Engineer: The target is large ribosomal subunit protein uL23.

Target sequence: MALKKSKNYLIKPILSEKAVGQQASNCYVFEVDKNSNKIEIGKAFKERYGIRSRKINIINIKGKKTRWGRFVGQTKNWKKAVVYLRKGDKIELAKF

Starting minibinder sequence: SEDLEKFLVEFRKFLIELVKKGEMSVEDAQPAQHFVNKYLESEENAKKIERYIKKLLKQGVSAREILRKVIKRFLGNDPMGKGLLELFEKYQ

Predicted structure:
Amino acid sequence: MALKKSKNYLIKPILSEKAVGQQASNCYVFEVDKNSNKIEIGKAFKERYGIRSRKINIINIKGKKTRWGRFVGQTKNWKKAVVYLRKGDKIELAKF
Amino acid sequence: SEDLEKFLVEFRKFLIELVKKGEMSVEDAQPAQHFVNKYLESEENAKKIERYIKKLLKQGVSAREILRKVIKRFLGNDPMGKGLLELFEKYQ
């Protein structure tokens, strides 16, 4: 019962150009809660994937005009984290 | 919930397909993921979508078609939802 760690649950995988076909630094991109910090993100990452990250960069994304087909919308500000792993470490963005 | 996680996996697969086909850039696909993630932060929204997904699963609807139906029902009035639906029709 006592477990109330709901904020760290907001780390969700985000696709990146590295995931689509480039050689990569050993890193992965996640959307994180806009109020989170590196310490919270690192803990949530280790809890979920069982390994300690090497480095975490936080990037605040400014909302912008975005086009989908003939429709244009305004996206909102959000926060992403680039989580770097140690050489040889790997995680799976698993399918369910 | 497991059903919502499977929905998000299918959504990511669809976006990757669109990027590989040149219909969307990674830069535009990331905000689409954010939009859906934000929508699901509401427990009310998440529960409504989960109930709808369970209904569709009982009807034998495929994962890809569930994705389309959820976007249409809950996000169809938003410009992003309309754009995604247009792309769905192109690649169904």

Analyst: Every structure and effect on binding discussed here is computed rather than measured.

Engineer: With the binder's lysine 6 to tyrosine, valine 26 to leucine and glutamate 41 to glutamine, is binding stronger or weaker?

Analyst: Far weaker, by prediction. Originally, binder Lys6 rests against target Phe96 and Val26 against target Leu15 and Glu17, while Glu41 has no steady partner. The mutant cannot be placed reliably, so its contacts are unknown. The starting sequence remains the working design.

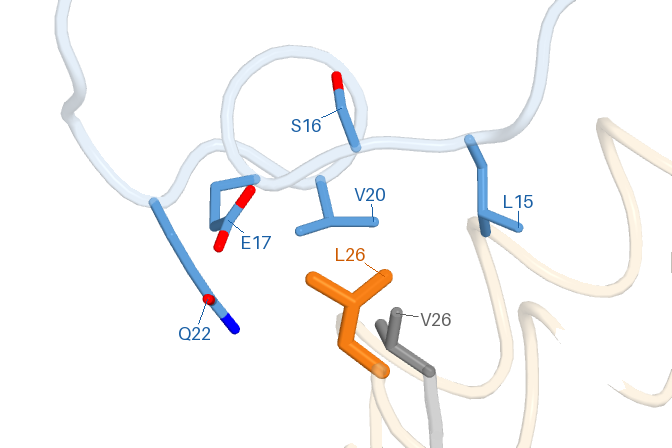
Valine 26 to leucine near target Leu15, Glu17 and Val20, with the old side chain gray, the new one orange and target residues blue. Each close-up shows one of several predicted models, with close polar atoms joined by dashes; some don't hold up in repeat predictions, and the text doesn't count them.

Engineer: Are glutamine 30 to phenylalanine, leucine 56 to isoleucine and methionine 80 to arginine expected to increase affinity?

Analyst: No; a large decrease is expected, with no dependable bound structure. Binder Gln30, in helix 2, hydrogen-bonds to the target's Leu15 backbone and Lys80, which a phenylalanine side chain cannot do. Disturbing the contact of Met80 with target Trp68 may also matter.

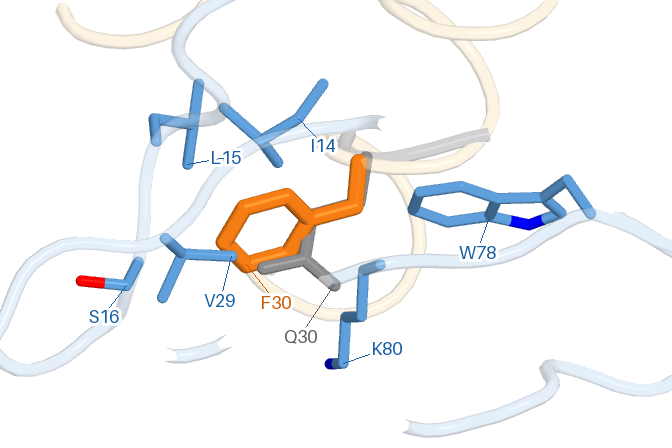
Glutamine 30 to phenylalanine, overlaid on the earlier pose near target Leu15, Trp78 and Lys80.

Engineer: Can arginine 12 to leucine, glutamate 41 to isoleucine and lysine 82 to isoleucine be regarded as beneficial?

Analyst: No, they are predicted to be highly detrimental, leaving the placement uncertain. Binder Arg12 only grazes target Leu93 and Ala94, and Lys82 lies against target Phe71. These modest contacts don't explain so large a loss.

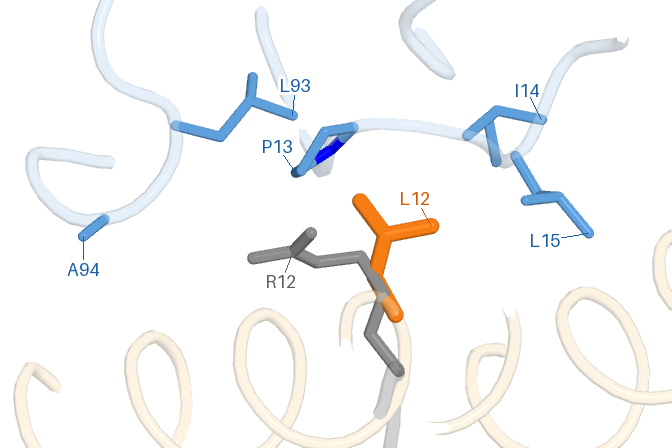
Arginine 12 to leucine near target Ile14, Leu15 and Leu93.

Engineer: Would ordering glutamate 5 to leucine, methionine 24 to tyrosine and aspartate 28 to arginine give me a better binder?

Analyst: No, a much worse one is predicted, without a clear docking position. The original residues touch target Phe96, Trp68 and Thr66, respectively. Arginine may suit this lysine- and arginine-rich stretch of the target poorly, but its effect isn't isolated.

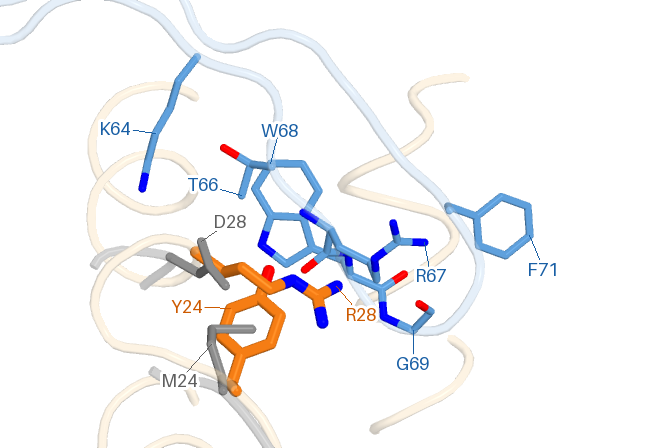
Aspartate 28 to arginine and methionine 24 to tyrosine, overlaid on the earlier pose near target Lys64, Thr66 and Trp68.

Engineer: Do valine 26 to tyrosine, glutamate 41 to valine and glycine 83 to serine help or hurt?

Analyst: They hurt predicted binding badly, and no trustworthy complex emerges. Tyrosine may be too bulky where binder Val26 meets target Leu15 and Glu17. Binder Gly83 only brushes target Trp68 and Phe71.

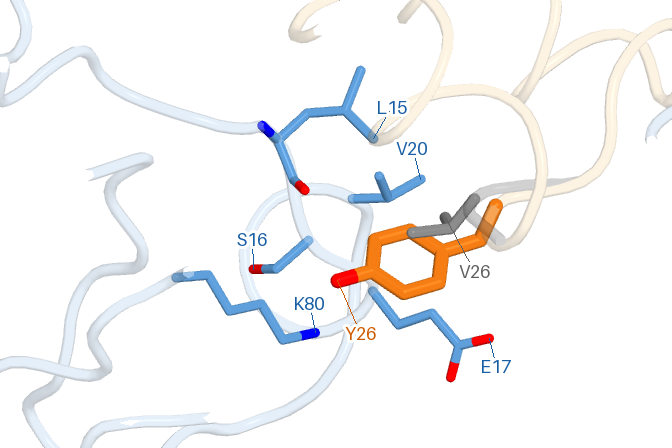
Valine 26 to tyrosine, overlaid on the earlier pose near target Leu15, Glu17 and Val20.

Engineer: Would glutamate 5 to asparagine, aspartate 28 to asparagine and proline 79 to leucine leave binding unaffected?

Analyst: No, predicted binding drops sharply, with the arrangement unresolved. Binder Pro79, in helix 5, sits against target Gly73, where its compact ring may fit better than leucine. Removing negative charges could also count against this positively charged target.

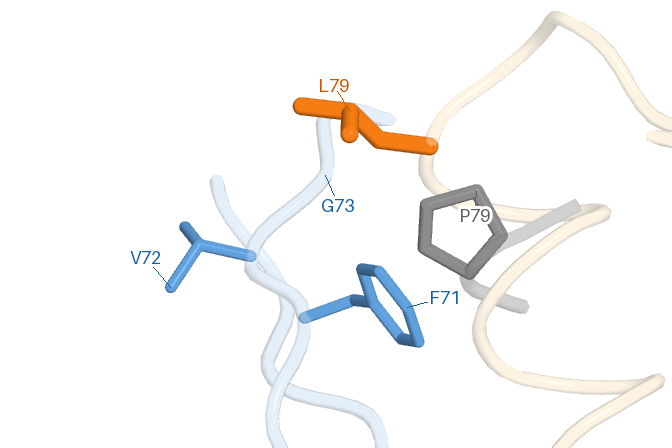
Proline 79 to leucine near target Phe71, Val72 and Gly73.

Engineer: Pick the word for glutamate 5 to arginine, leucine 15 to arginine and glutamate 41 to tryptophan: stronger or weaker?

Analyst: Much weaker, as modelled, with no reliable fit. The binder's Leu15 touches the target's own Leu15, so arginine plausibly puts a charge into a greasy contact.

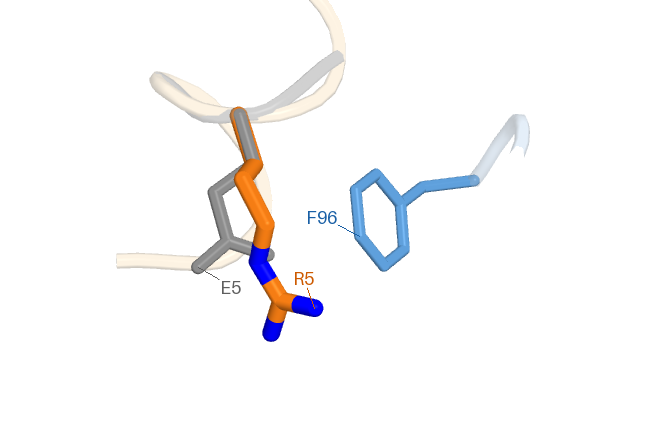
Glutamate 5 to arginine, overlaid on the earlier pose near target Phe96.

Engineer: Should I expect higher affinity from glutamate 5 to glycine, alanine 32 to phenylalanine and proline 79 to arginine?

Analyst: No; a steep decrease is expected, and the new contacts are uncertain. Phenylalanine might crowd target Trp68, which binder Ala32 just reaches. Glycine could also loosen helix 1, and the proline facing target Gly73 is gone.

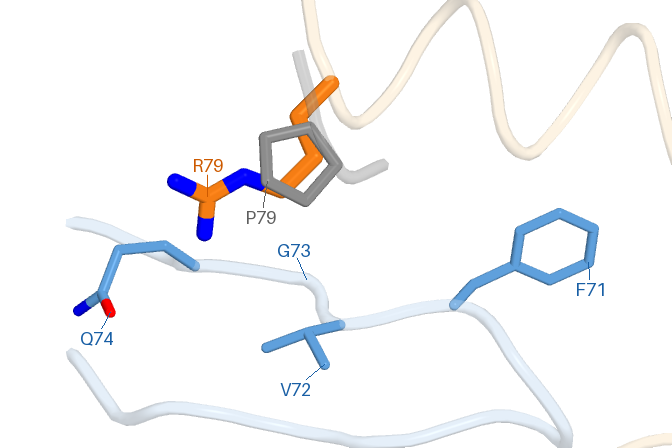
Proline 79 to arginine near target Phe71, Gly73 and Gln74.

Engineer: Are glutamate 5 to arginine, lysine 20 to arginine and asparagine 37 to phenylalanine beneficial for engaging the target?

Analyst: No, they are predicted to be detrimental. Binder Arg5 and Arg20 gain hydrogen bonds to the target backbone at Ala94 and Ala19, respectively. Binder Phe37 touches more of the target but forfeits asparagine's hydrogen bond to target Glu31, while binder Gln33 loses its bond to the target's Pro13 backbone. Those losses may outweigh the gains.

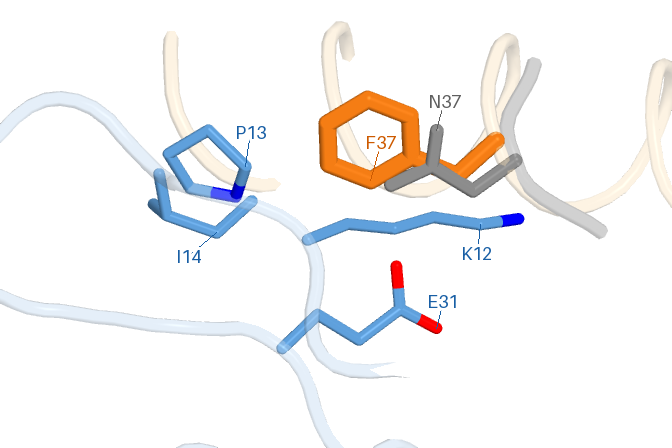
Asparagine 37 to phenylalanine near target Lys12, Pro13, Ile14 and Glu31.

Engineer: Would lysine 6 to glutamate, lysine 13 to isoleucine and proline 79 to valine give me a better binder?

Analyst: No, a far worse one by prediction, with no settled placement. Binder Lys13 has no steady partner, so the likelier causes are the altered side chains facing target Phe96 and Gly73.

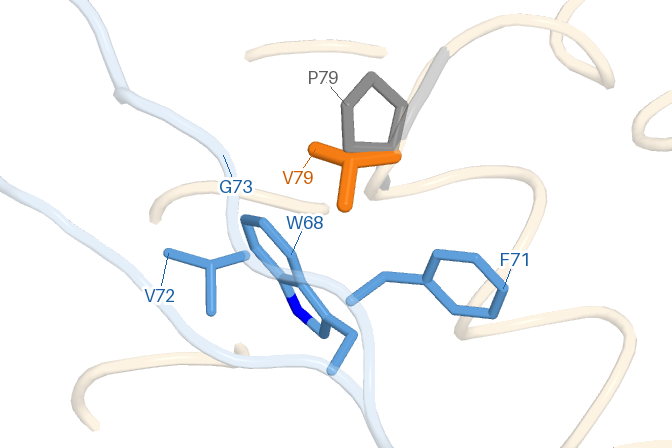
Proline 79 to valine, overlaid on the earlier pose near target Phe71 and Gly73.

Engineer: Do valine 9 to glycine, glutamate 27 to glutamine and aspartate 28 to leucine help or hurt?

Analyst: They are predicted to hurt greatly, leaving no credible complex. Glutamine cannot keep the salt bridge from binder Glu27 to target Lys64, and leucine removes the neighboring acid beside target Thr66. Lost charge pairing is one plausible cause, a glycine-weakened helix another.

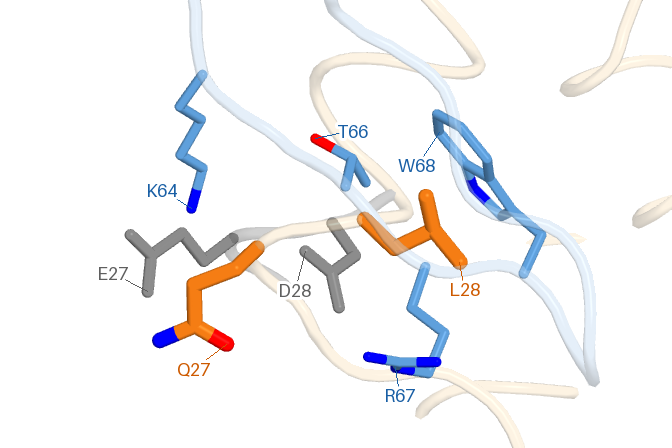
Aspartate 28 to leucine and glutamate 27 to glutamine, overlaid on the earlier pose near target Lys64 and Thr66.

Engineer: Is it true that methionine 24 to aspartate, asparagine 37 to isoleucine and glutamate 41 to tryptophan leave binding unaffected?

Analyst: No, computed binding falls heavily, and the docking is unclear. Aspartate is probably a poor substitute for the binder's loop methionine against target Trp68, and isoleucine's side chain cannot hydrogen-bond to target Glu31.

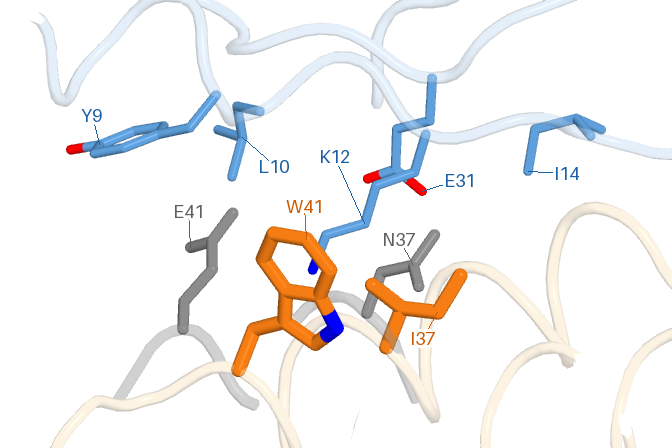
Glutamate 41 to tryptophan and asparagine 37 to isoleucine, overlaid on the earlier pose near target Lys12 and Glu31.

Engineer: With phenylalanine 11 to leucine, valine 26 to leucine and proline 79 to glycine, is binding stronger or weaker?

Analyst: Far weaker in the prediction, with no dependable orientation. Binder Val26 and Pro79 both touch the target, whereas Phe11 has no steady contact and might support the fold. Their effects cannot be separated.

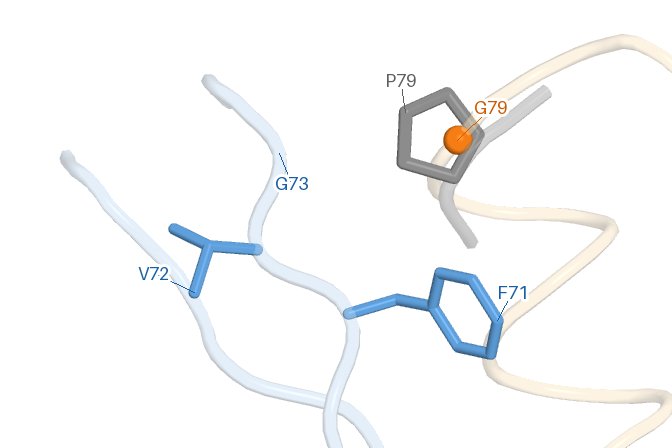
Proline 79 to glycine, overlaid on the earlier pose near target Phe71, Val72 and Gly73.

Engineer: Are arginine 12 to tyrosine, isoleucine 16 to glutamate and histidine 34 to tyrosine expected to increase affinity?

Analyst: Yes, an increase is expected, and this mutant becomes the working design. Where arginine made only glancing contact, binder Tyr12 nestles against target Ile14, Leu15, Leu93 and Phe96, a hydrophobic patch that plausibly suits an aromatic ring. Binder Glu16 still touches target Leu15. Binder Tyr34 stays against target Glu31 and Trp78 but loses histidine's hydrogen bond to that glutamate.

Elsewhere, binder Leu8 reaches target Phe96, and binder Glu41 forms a salt bridge with target Lys12. Target Leu15 gains binder Val19 as a partner while losing binder Leu15, Val26 and Ala29. The gain belongs to the mutations as a set.

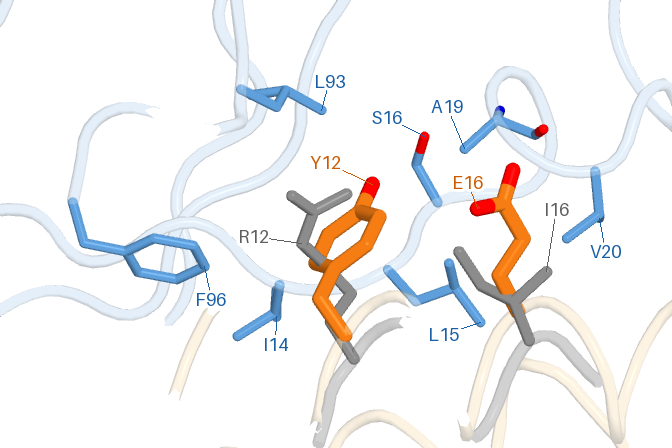
Arginine 12 to tyrosine and isoleucine 16 to glutamate near target Ile14, Leu15, Leu93 and Phe96.

Engineer: Can valine 9 to isoleucine, glutamine 33 to tyrosine and methionine 80 to arginine be regarded as beneficial?

Analyst: No, they are predicted to be very detrimental relative to the new working design, with no reliable placement. Tyrosine may break the hydrogen bond from binder Gln33 to the target's Leu15 backbone, and arginine may fit target Trp68 less well than methionine.

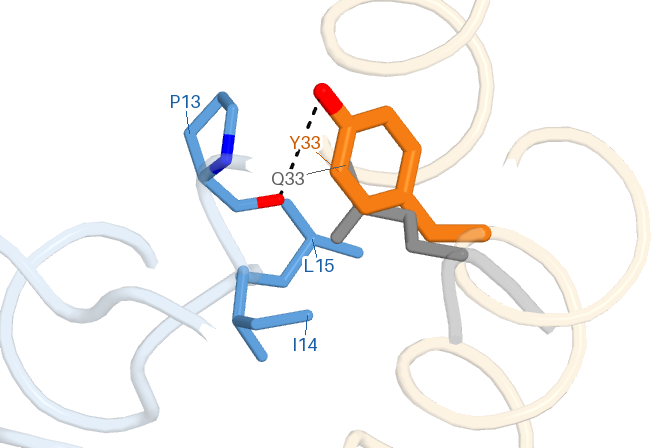
Glutamine 33 to tyrosine near target Pro13, Ile14 and Leu15.

Engineer: Would ordering proline 31 to asparagine, tyrosine 34 to histidine and glutamate 41 to alanine give me a better binder?

Analyst: No, a roughly equivalent one is predicted, so the working design stays. Binder Asn31 keeps proline's contact with target Thr75 and adds hydrogen bonds to target Thr66 and Trp78, while His34 regains its bond to target Glu31. Binder Ala41 gives up the salt bridge to target Lys12 but removes a like charge near target Glu31. Gains and losses may cancel.

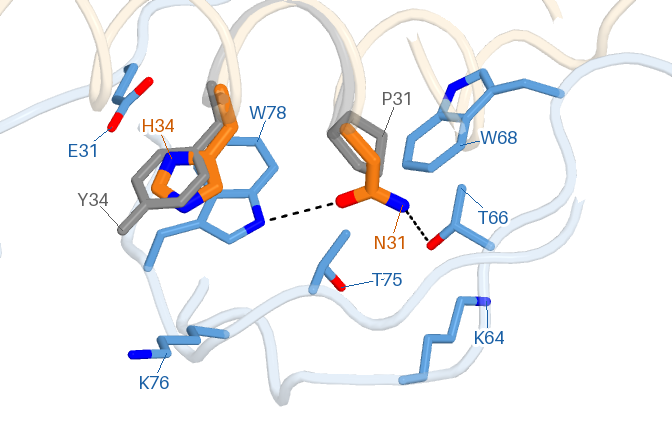
Proline 31 to asparagine and tyrosine 34 to histidine near target Glu31, Thr66, Thr75 and Trp78.

Engineer: Do valine 26 to isoleucine, proline 31 to asparagine and glutamate 41 to alanine help or hurt?

Analyst: They help predicted binding, and all three enter the working design. Binder Val26 was touching target Ser16 and Glu17; the larger Ile26 meets target Leu15, Glu17 and Val20. Binder Asn31 lies against target Trp68 and Thr75 and hydrogen-bonds to target Trp78, while Ala41 again has no steady partner. The previous mutant shared those last two mutations, so the advantage over it presumably comes from Ile26, keeping Tyr34, or both.

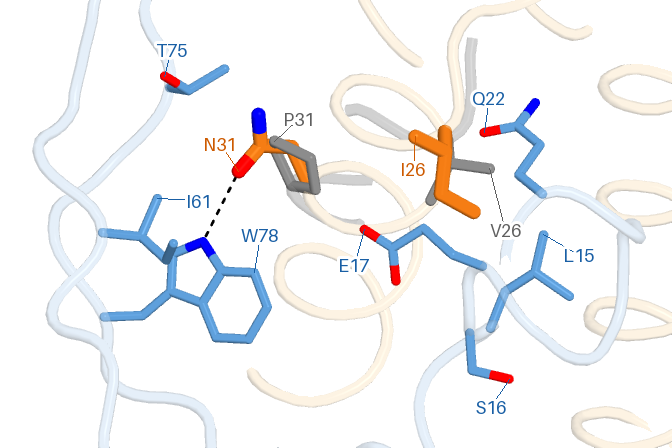
Valine 26 to isoleucine and proline 31 to asparagine near target Leu15, Glu17, Thr75 and Trp78.

Engineer: Would glutamate 5 to proline, glutamate 16 to serine and lysine 82 to arginine leave binding unaffected?

Analyst: No, predicted binding drops greatly, so none is kept. Binder Ser16 and Arg82 retain contact with target Leu15 and Phe71, respectively. Binder Pro5 loses a faint touch on target Phe96, and binder Val19 leaves target Leu15. These small changes hardly explain the drop, though proline might distort helix 1.

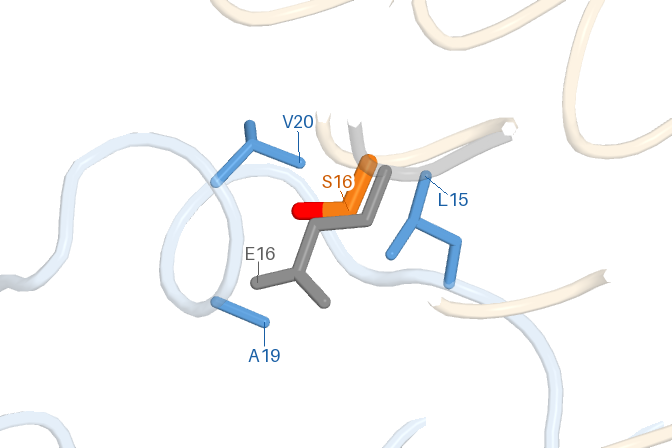
Glutamate 16 to serine near target Leu15, Ala19 and Val20.

Engineer: Which design is best overall?

Analyst: The one combining arginine 12 to tyrosine, isoleucine 16 to glutamate, valine 26 to isoleucine, proline 31 to asparagine, histidine 34 to tyrosine and glutamate 41 to alanine. It is predicted to bind far better than the start, with a confidently modelled interface.

Final sequence: SEDLEKFLVEFYKFLEELVKKGEMSIEDAQNAQYFVNKYLASEENAKKIERYIKKLLKQGVSAREILRKVIKRFLGNDPMGKGLLELFEKYQ

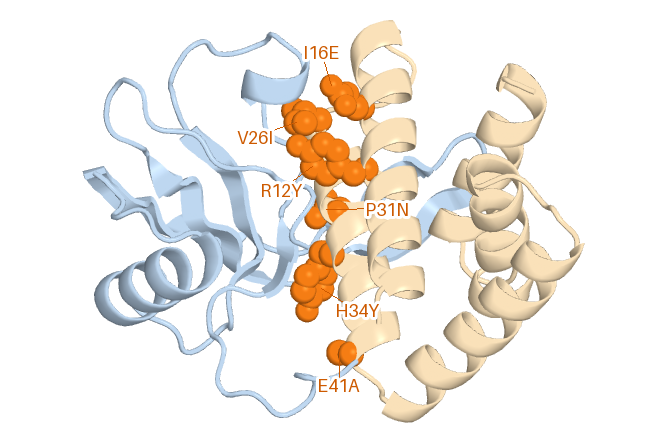
The whole final complex, with the target pale blue, the binder pale orange and side chains that differ from the start as orange spheres.

Engineer: What does this target want from a binder?

Analyst: Mutations came in groups, so preferences at single positions are inferences. The predictions favor covering the target's hydrophobic surface around Ile14, Leu15, Val20 and Phe96, using the binder's aromatic Tyr12 and aliphatic Leu8, Val19 and Ile26. Along helix 2 they favor hydrogen-bonding amides: Gln30 and Gln33 for the target's Leu15 backbone, Asn31 for target Trp78 and Asn37 for target Glu31, with a ring at binder position 34.

They also favor keeping binder Met24 and Met80 against target Trp68, compact Pro79 against target Gly73, and acidic Glu27 and Glu86 opposite target Lys64 and Arg70. They argue against hydrophobic or aromatic replacements at binder positions 30, 33 and 37, charges in place of those methionines, leucine or tyrosine at 26, and losing Pro79 or the acids at 27 and 28.